# Side-chain recognition between a minibinder and pyridoxamine 5'-phosphate oxidase

The target was a bacterial pyridoxamine 5'-phosphate oxidase.

Target sequence: MPDRRDDVLEYLDNHNVATLATVGPDGPWAAAVFYCNDGFALEFLSSPRSRHVQNLTHNSRCSAAIHEDYRGWTEIRGIQIEGVVRVLTDTRRAAAIARYESKFPMIRPDQAAEPIRAALERVEWYELIADRCFFTDNSLGFGHRDEIAVS

Starting binder sequence: SELKFIRTFKSKRIRDIAALALASKYRKGLSDEEIAKEIMEKTEKELGPLTEEEERAFARAYKKLKKKFGEESVLVRVLKAYAKLLAERR

The predicted pose of the binder on its target:
């Protein structure tokens, strides 16, 4: 039981991409983002003009999936998170940027190439606050999924 | 890594302070004390001074980080300066 929380946090630390599922007037949309985490909260940047951010402006409910491109069914492990997304401002924004830059040093202002620097001027920062988290682990049986306490 | 270790702290406020201190290693022209003062001023403008419980959490976090990474770590040095500022306020 306690081991699964640590397993999930370790999985989040060792992966870089979450696929966000959002819903807007034109239906569902899936978008991949690079993320860092503060516990079970996923922090990411995106353009406010992206479809997934426009969807989140209308409906802040969101789910996310993190997994690898596994070749066999028994190898499948993954995280699903559902919750709400907020825009980060002030101290929370600064701290998320700090965590993100530590994970992805290529986006630091002193490291970023010209196209990346220009893009970074047009982004906002977001946090998916988890309400529920699930860990799928097919090594424990086909479709085995545990709900993980996020708090 | 230092970032992974920071996640073990229960207080989000302390994790955020530590993350900001860790990020300071990429900044130039500021002393550890100036960085700590900036973090303190910015976070306290938004959230107020640390509570007594938060100060205890800070002290525990600093002790663990110092033991694990030593005083040559930029993170540890900035948090040491932060601790000094807290002590001077009393």
């Amino acid at each position: 039981m306690p081991d699964r929380r640590d397993d999930v946090l370790e999985y989040l630390d060792n992966h870089n991409v979450a696929t966000l599922a959002t819903v807007g007037p034109d239906g569902p949309w899936a978008a991949a983002v690079f993320y860092c985490n503060d516990g079970f909260a996923l922090e990411f940047l995106s353009s406010p003009r992206s479809r997934h951010v426009q969807n989140l402006t209308h409906n802040s409910r969101c789910s996310a999936a993190i997994h690898e491109d596994y070749r066999g069914w028994t190898e499948i492990r993954g995280i699903q998170i559902e919750g709400v997304v907020r825009v980060l401002t002030d101290t929370r924004r600064a701290a998320a940027i700090a965590r993100y830059e530590s994970k992805f040093p290529m986006i630091r202002p002193d490291q970023a190439a010209e196209p990346i620097r220009a893009a970074l001027e047009r982004v906002e920062w977001y946090e998916l606050i988890a309400d529920r988290c699930f860990f799928t682990d097919n090594s424990l049986g086909f479709g085995h999924r545990d709900e993980i306490a996020v708090s | 890594s230092e970032l992974k270790f920071i996640r073990t702290f229960k207080s989000k406020r302390i994790r955020d302070i530590a993350a900001l201190a860790l990020a300071s290693k990429y900044r130039k022209g500021l002393s550890d004390e100036e960085i700590a003062k900036e973090i303190m001023e910015k976070t306290e403008k938004e959230l107020g001074p640390l509570t007594e419980e938060e100060e205890r959490a800070f002290a525990r976090a600093y002790k663990k980080l110092k033991k694990k990474f030593g005083e040559e770590s930029v993170l540890v040095r900035v948090l040491k300066a932060y601790a000094k500022l807290l002590a001077e306020r009393r």

Every structure and outcome here was predicted from a modelled interface, not measured.

## Round 1: K4R

K4, in the binder's first helix, rested against target D13. Put simply, with K4R the binder was predicted to hold the target about as tightly as before. The arginine reached target E10 as well as D13, but exchanging one long cation for another apparently added little. The starting design remained the parent, the best design so far and the basis for the next change.

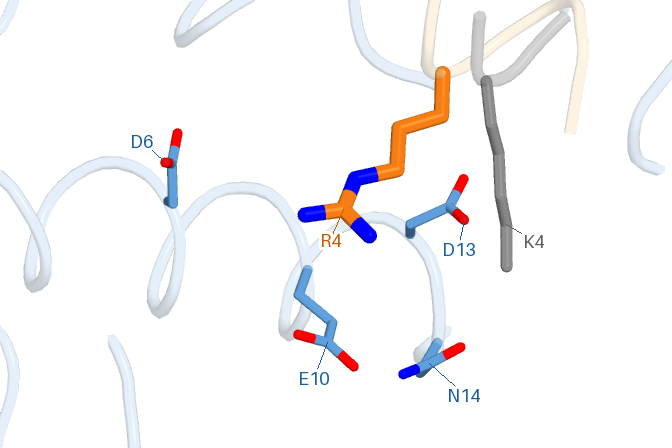
K4R beside target E10 and D13, with the old side chain gray, the new one orange and target residues blue. These views use one predicted model apiece and draw its polar contacts as dashes; a bond that most other predictions lack is treated as absent in the text.

## Round 2: A19L

A19, in the binder's second helix, lightly brushed target A95, A98 and R99. Introducing A19L sharply lowered the predicted affinity. No reliable bound arrangement emerged, and the change was dropped. The methyl group probably occupied a gap too narrow for leucine, since light contact need not mean spare room.

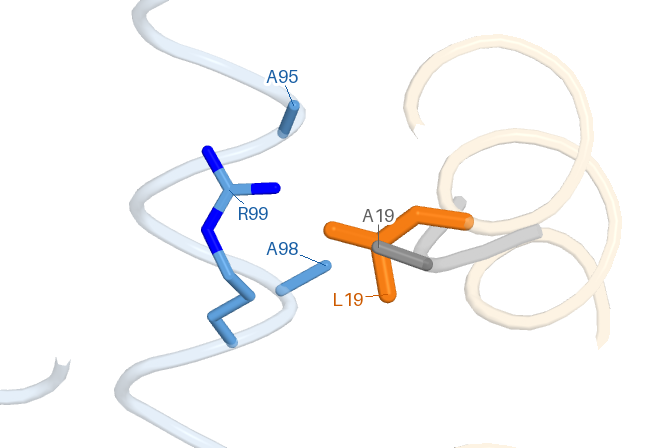
A19L with target A95, A98 and R99.

## Round 3: D16N

Binder D16, also in the second helix, formed a salt bridge with target R99, touched A95 and lay near the like charge of D38. Versus the parent, D16N was predicted to bind far worse. The variant could not be placed on the target with confidence, and aspartate stayed. Asparagine has nearly the same shape without the charge, so the attraction to R99 probably outweighed any repulsion from D38.

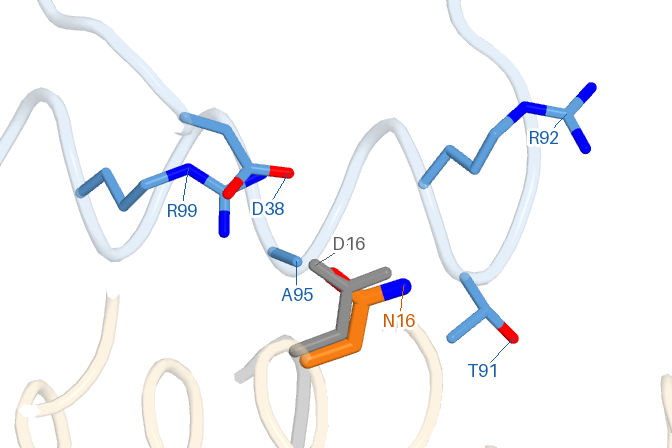
D16N with target D38, A95 and R99.

## Round 4: K12P+L20E

In the binder's second helix, K12 paired with target D38, touched R92 and lay near the positive R99, while L20 covered target A94 and A95. The computed verdict on K12P+L20E was greatly reduced binding. No dependable complex was found, and both changes were discarded. Proline removed a charge and may have distorted the helix, while glutamate brought a charge to a nonpolar patch. Either could have caused the loss.

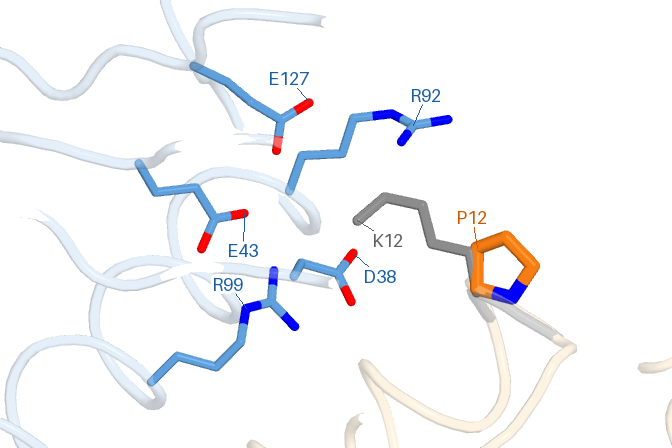
K12P, laid onto the earlier design's pose, with target D38, E43, R92, R99 and E127.

## Round 5: R7Y

R7, in the binder's first helix, made a salt bridge with target D13. Relative to the parent, R7Y strengthened the modelled association. The tyrosine lay against target L9, D13, D38 and G39, and formed hydrogen bonds to D13 and the backbone of L9. A broad ring with a polar tip probably fitted this surface better than a flexible cation. R7Y was carried forward in the new parent.

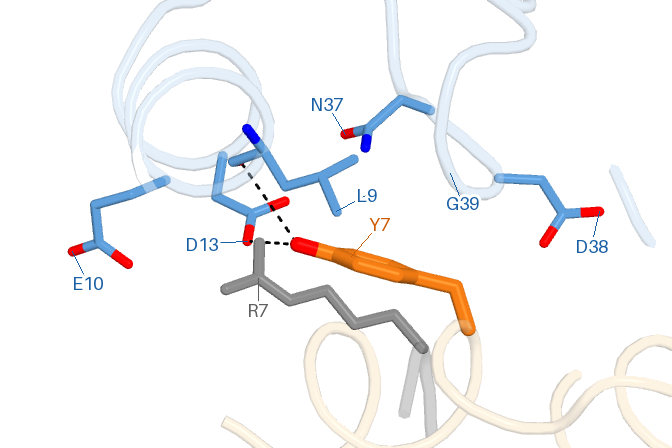
R7Y with target L9, D13, D38 and G39.

## Round 6: A23G

A23, in the binder's second helix, sat against target A98. In short, A23G was expected to make the binder stick more tightly, and it joined the parent. Glycine only grazed A98, and elsewhere binder K12 came near the like charge of target R86. These contacts did not explain the gain, although removing the methyl group may have let the helix settle differently.

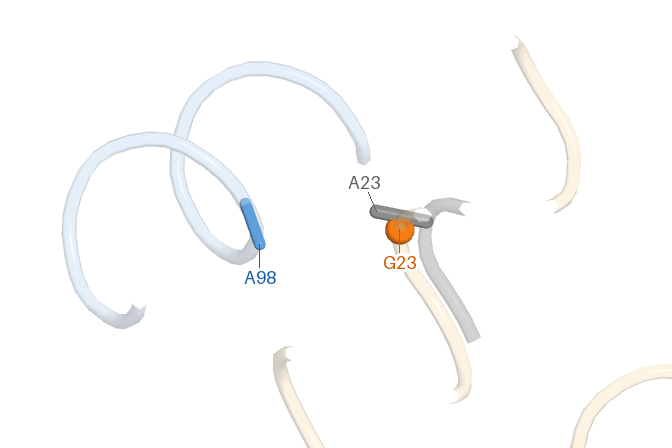
A23G with target A98.

## Round 7: L3E

L3, in the binder's first helix, leaned on target R99 and S102. Introducing L3E caused a large fall in computed affinity. The variant had no convincing binding mode, and leucine was retained. Although glutamate might have paired with R99, the position seemed to need nonpolar packing, perhaps against the hydrocarbon stem of that arginine.

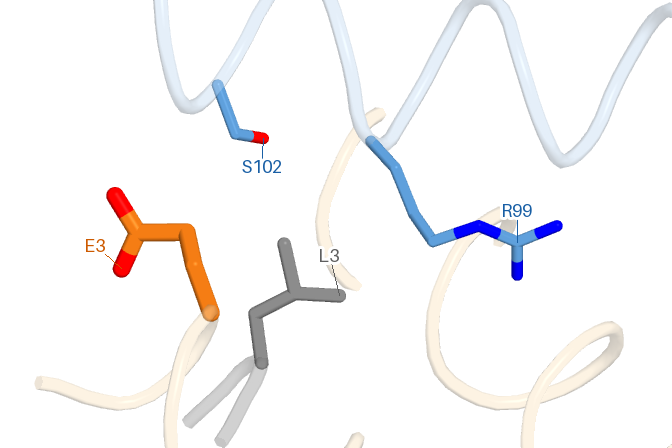
L3E with target R99 and S102.

## Round 8: K12N

In this parent, binder K12 formed salt bridges with target D38, E43 and E127, with the positive R86 and R99 nearby. Compared with the parent, K12N bound far worse in the prediction. No trustworthy pose was obtained, and the change was rejected. Short, neutral asparagine presumably could neither reach the acidic cluster nor complement its charge. The same loss of charge may have contributed in round 4.

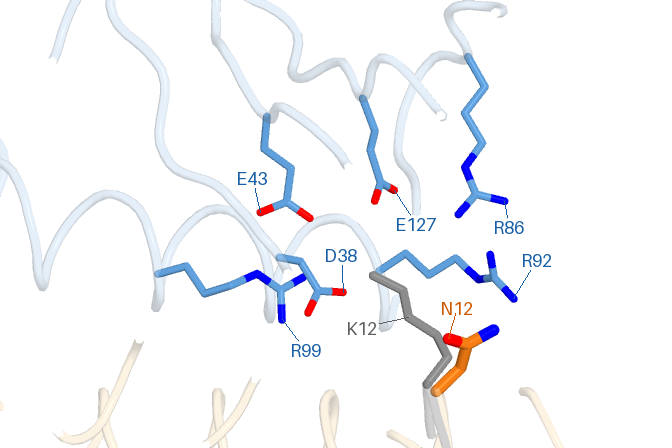
K12N, laid onto the earlier design's pose, with target D38, E43, R86, R99 and E127.

## Round 9: K42L

K42, in the binder's third helix, made only glancing contact with target T91. The verdict on K42L was essentially unchanged predicted binding, so the parent stood. Leucine packed against T91 and binder Y26 gained contact with target S102, but binder T43 and E46 stopped packing on T91. The gains and losses may have cancelled.

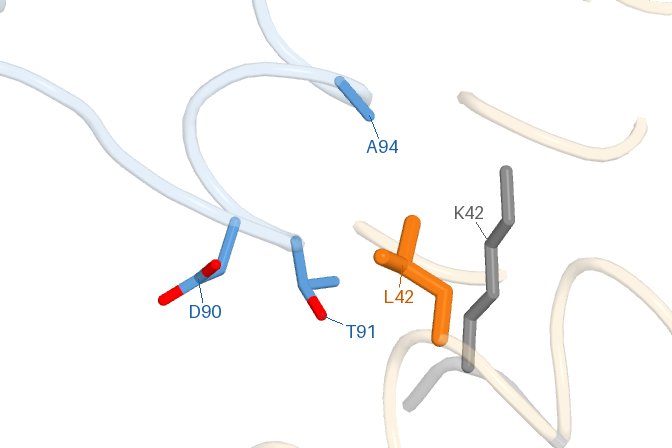
K42L with target D90, T91 and A94.

## Round 10: K4R+T43V

Binder K4 now formed a salt bridge with target E10 and touched D13, while T43, in the binder's third helix, rested on target T91. Relative to the parent, K4R+T43V greatly weakened the predicted association, and neither change was kept.

R4 formed salt bridges with both E10 and D13, but V43 scarcely reached T91, which gained a hydrogen bond to the backbone of binder K42. Binder Y7 shifted toward target N37, losing its packing on L9 and D13 and its hydrogen bond to D13. Because K4R had been neutral on an earlier parent, T43V was the likelier cause, though this round did not separate them.

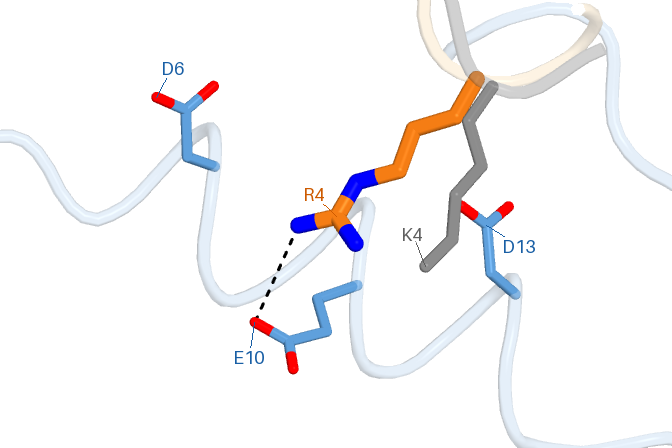
K4R with target D6, E10 and D13.

## Round 11: K12R+K25E

Binder K12 paired with target D38, E43 and E127, whereas K25, at the far end of the same binder helix, had no lasting target contact. Put simply, K12R+K25E was predicted to tighten the binder's grip, and both changes entered the parent.

R12 kept the salt bridges to E43 and E127, gave up the one to D38, and packed against target R92 despite their like charges. E25 remained out of steady contact. The flat guanidinium group may have suited this mixed-charge site, or E25 may have helped through overall charge, but neither change was tested alone.

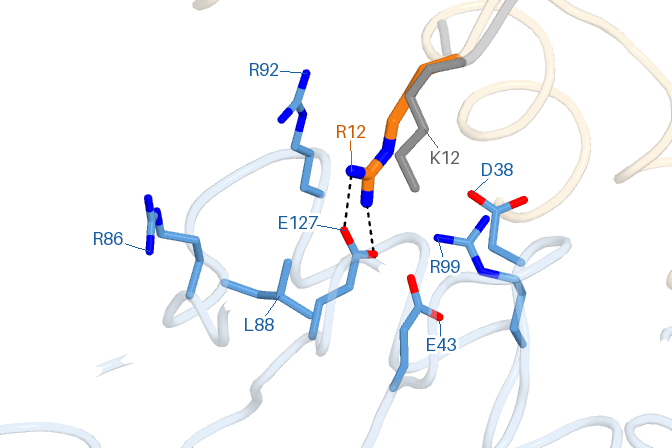
K12R with target D38, E43, R92, R99 and E127.

## Round 12: K28P

K28 lay in a binder loop and made no persistent contact with the target. Introducing K28P left the modelled affinity about where it was, and the change was not adopted. Proline likewise stayed clear of the target, although nearby binder Y26 gained packing on target E101. The loop apparently tolerated a stiffer residue without profiting from it.

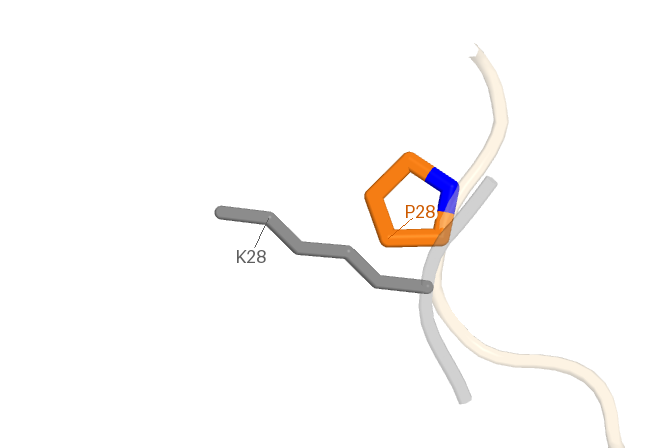
K28P, with no target residue close enough to be drawn.

## Round 13: T43V+E46S

In the binder's third helix, T43 touched target T91. Binder E46 lay against target D90, despite the like charge, and against T91, forming hydrogen bonds to that threonine's side chain and backbone. Versus the parent, T43V+E46S was computed to bind far worse, and the pair was dropped.

V43 only skimmed T91, and S46 hardly reached D90 or T91. Binder K42 gained a backbone hydrogen bond to T91 and contact with target A94, evidently too little to compensate. The loosened hold around T91 probably explained the loss, with either change a possible contributor.

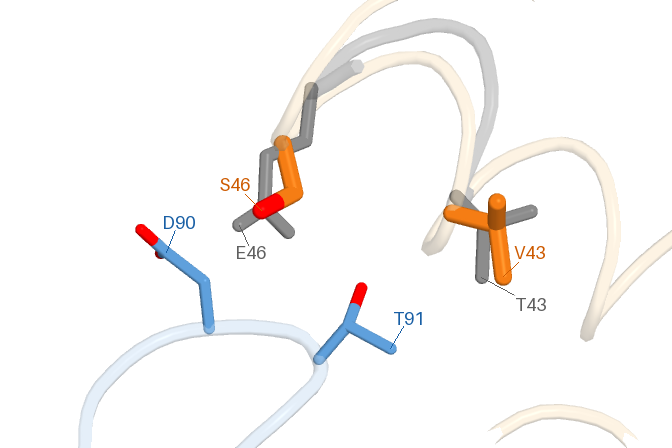
T43V+E46S with target D90 and T91.

## Round 14: K4R

Binder K4 still paired with target E10 and lay against D13. On this parent, the predicted verdict on K4R was little or no change in binding. Arginine touched both acids without a salt bridge to either, and lysine was retained. As in round 1, the two cations seemed interchangeable, which suggested that this particular ion pair mattered little.

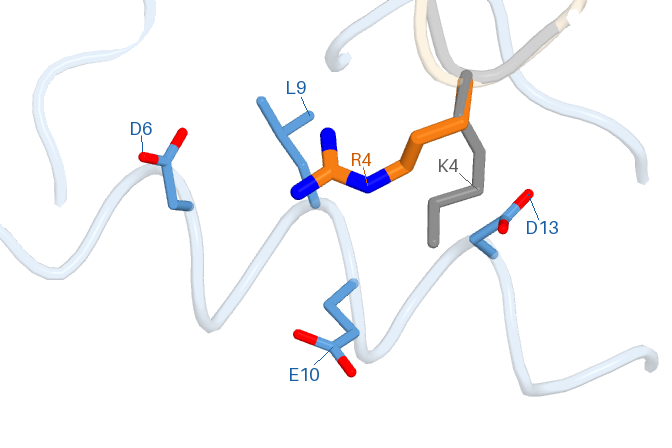
K4R with target D6, L9, E10 and D13.

## Round 15: E46S

Binder E46 lay against target D90 and T91, with hydrogen bonds to the side chain and backbone of T91. Relative to the parent, E46S alone weakened the computed association, and it was not kept.

Serine still touched D90 and bonded to T91, but the bond to the target backbone was gone, as was the packing of binder T43 on T91. Binder K42 again picked up contacts with T91 and A94. Glutamate's reach to the backbone was probably worth its proximity to D90. The loss was smaller than in round 13, implying that T43V had done further harm there.

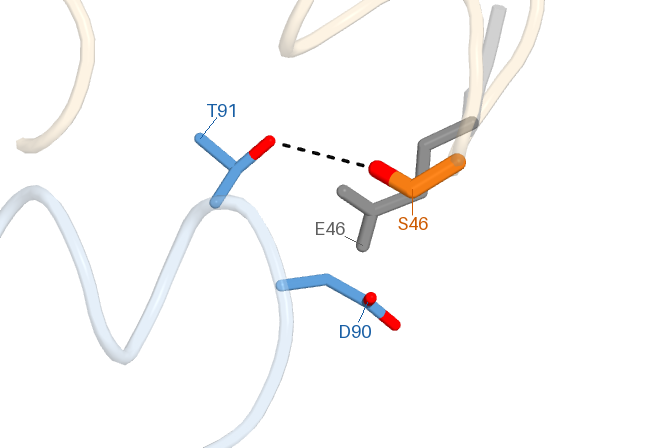
E46S with target D90 and T91.

## The final design and what the target favored

The best design was the parent established in round 11, carrying R7Y+K12R+A23G+K25E. It was predicted to bind far better than the starting binder, and its interface was modelled with confidence.

Final binder sequence: SELKFIYTFKSRRIRDIAALALGSEYRKGLSDEEIAKEIMEKTEKELGPLTEEEERAFARAYKKLKKKFGEESVLVRVLKAYAKLLAERR

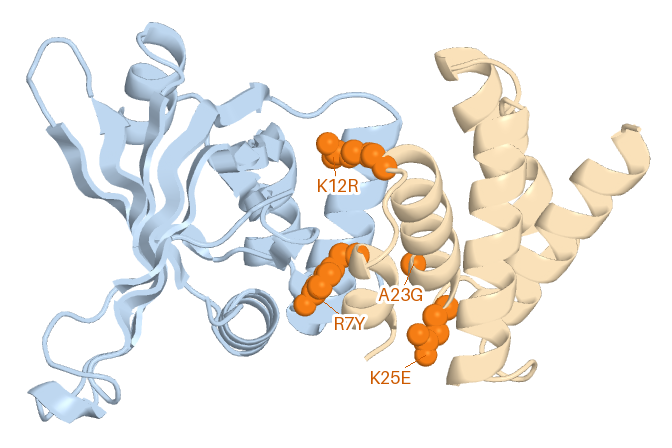
The whole final complex, with the target pale blue, the binder pale orange and the side chains that differ from the start as orange spheres.

On the binder's first helix, the predictions favored nonpolar leucine at position 3 against target R99 and S102, and tyrosine at 7 against target L9, D13, D38 and G39. Either lysine or arginine served at 4.

On the second helix, they favored a long cation at 12 for target E43 and E127, and aspartate at 16 for target R99. Small residues suited the face toward target A95, A98 and R99, with alanine at 19 and glycine at 23. Binder R15 paired with target D38, L20 covered target A94 and A95, and loop residue Y26 met target E101 and R108, though none of these was varied alone. On the third helix, the predictions favored threonine at 43 and glutamate at 46 around target T91.

The changes to avoid, by these predictions, were a negative charge at 3, loss of charge at 12 or 16, added bulk at 19 and a short side chain at 46. Proline at 12, glutamate at 20 and valine at 43 were also suspect, although each was seen only alongside another change.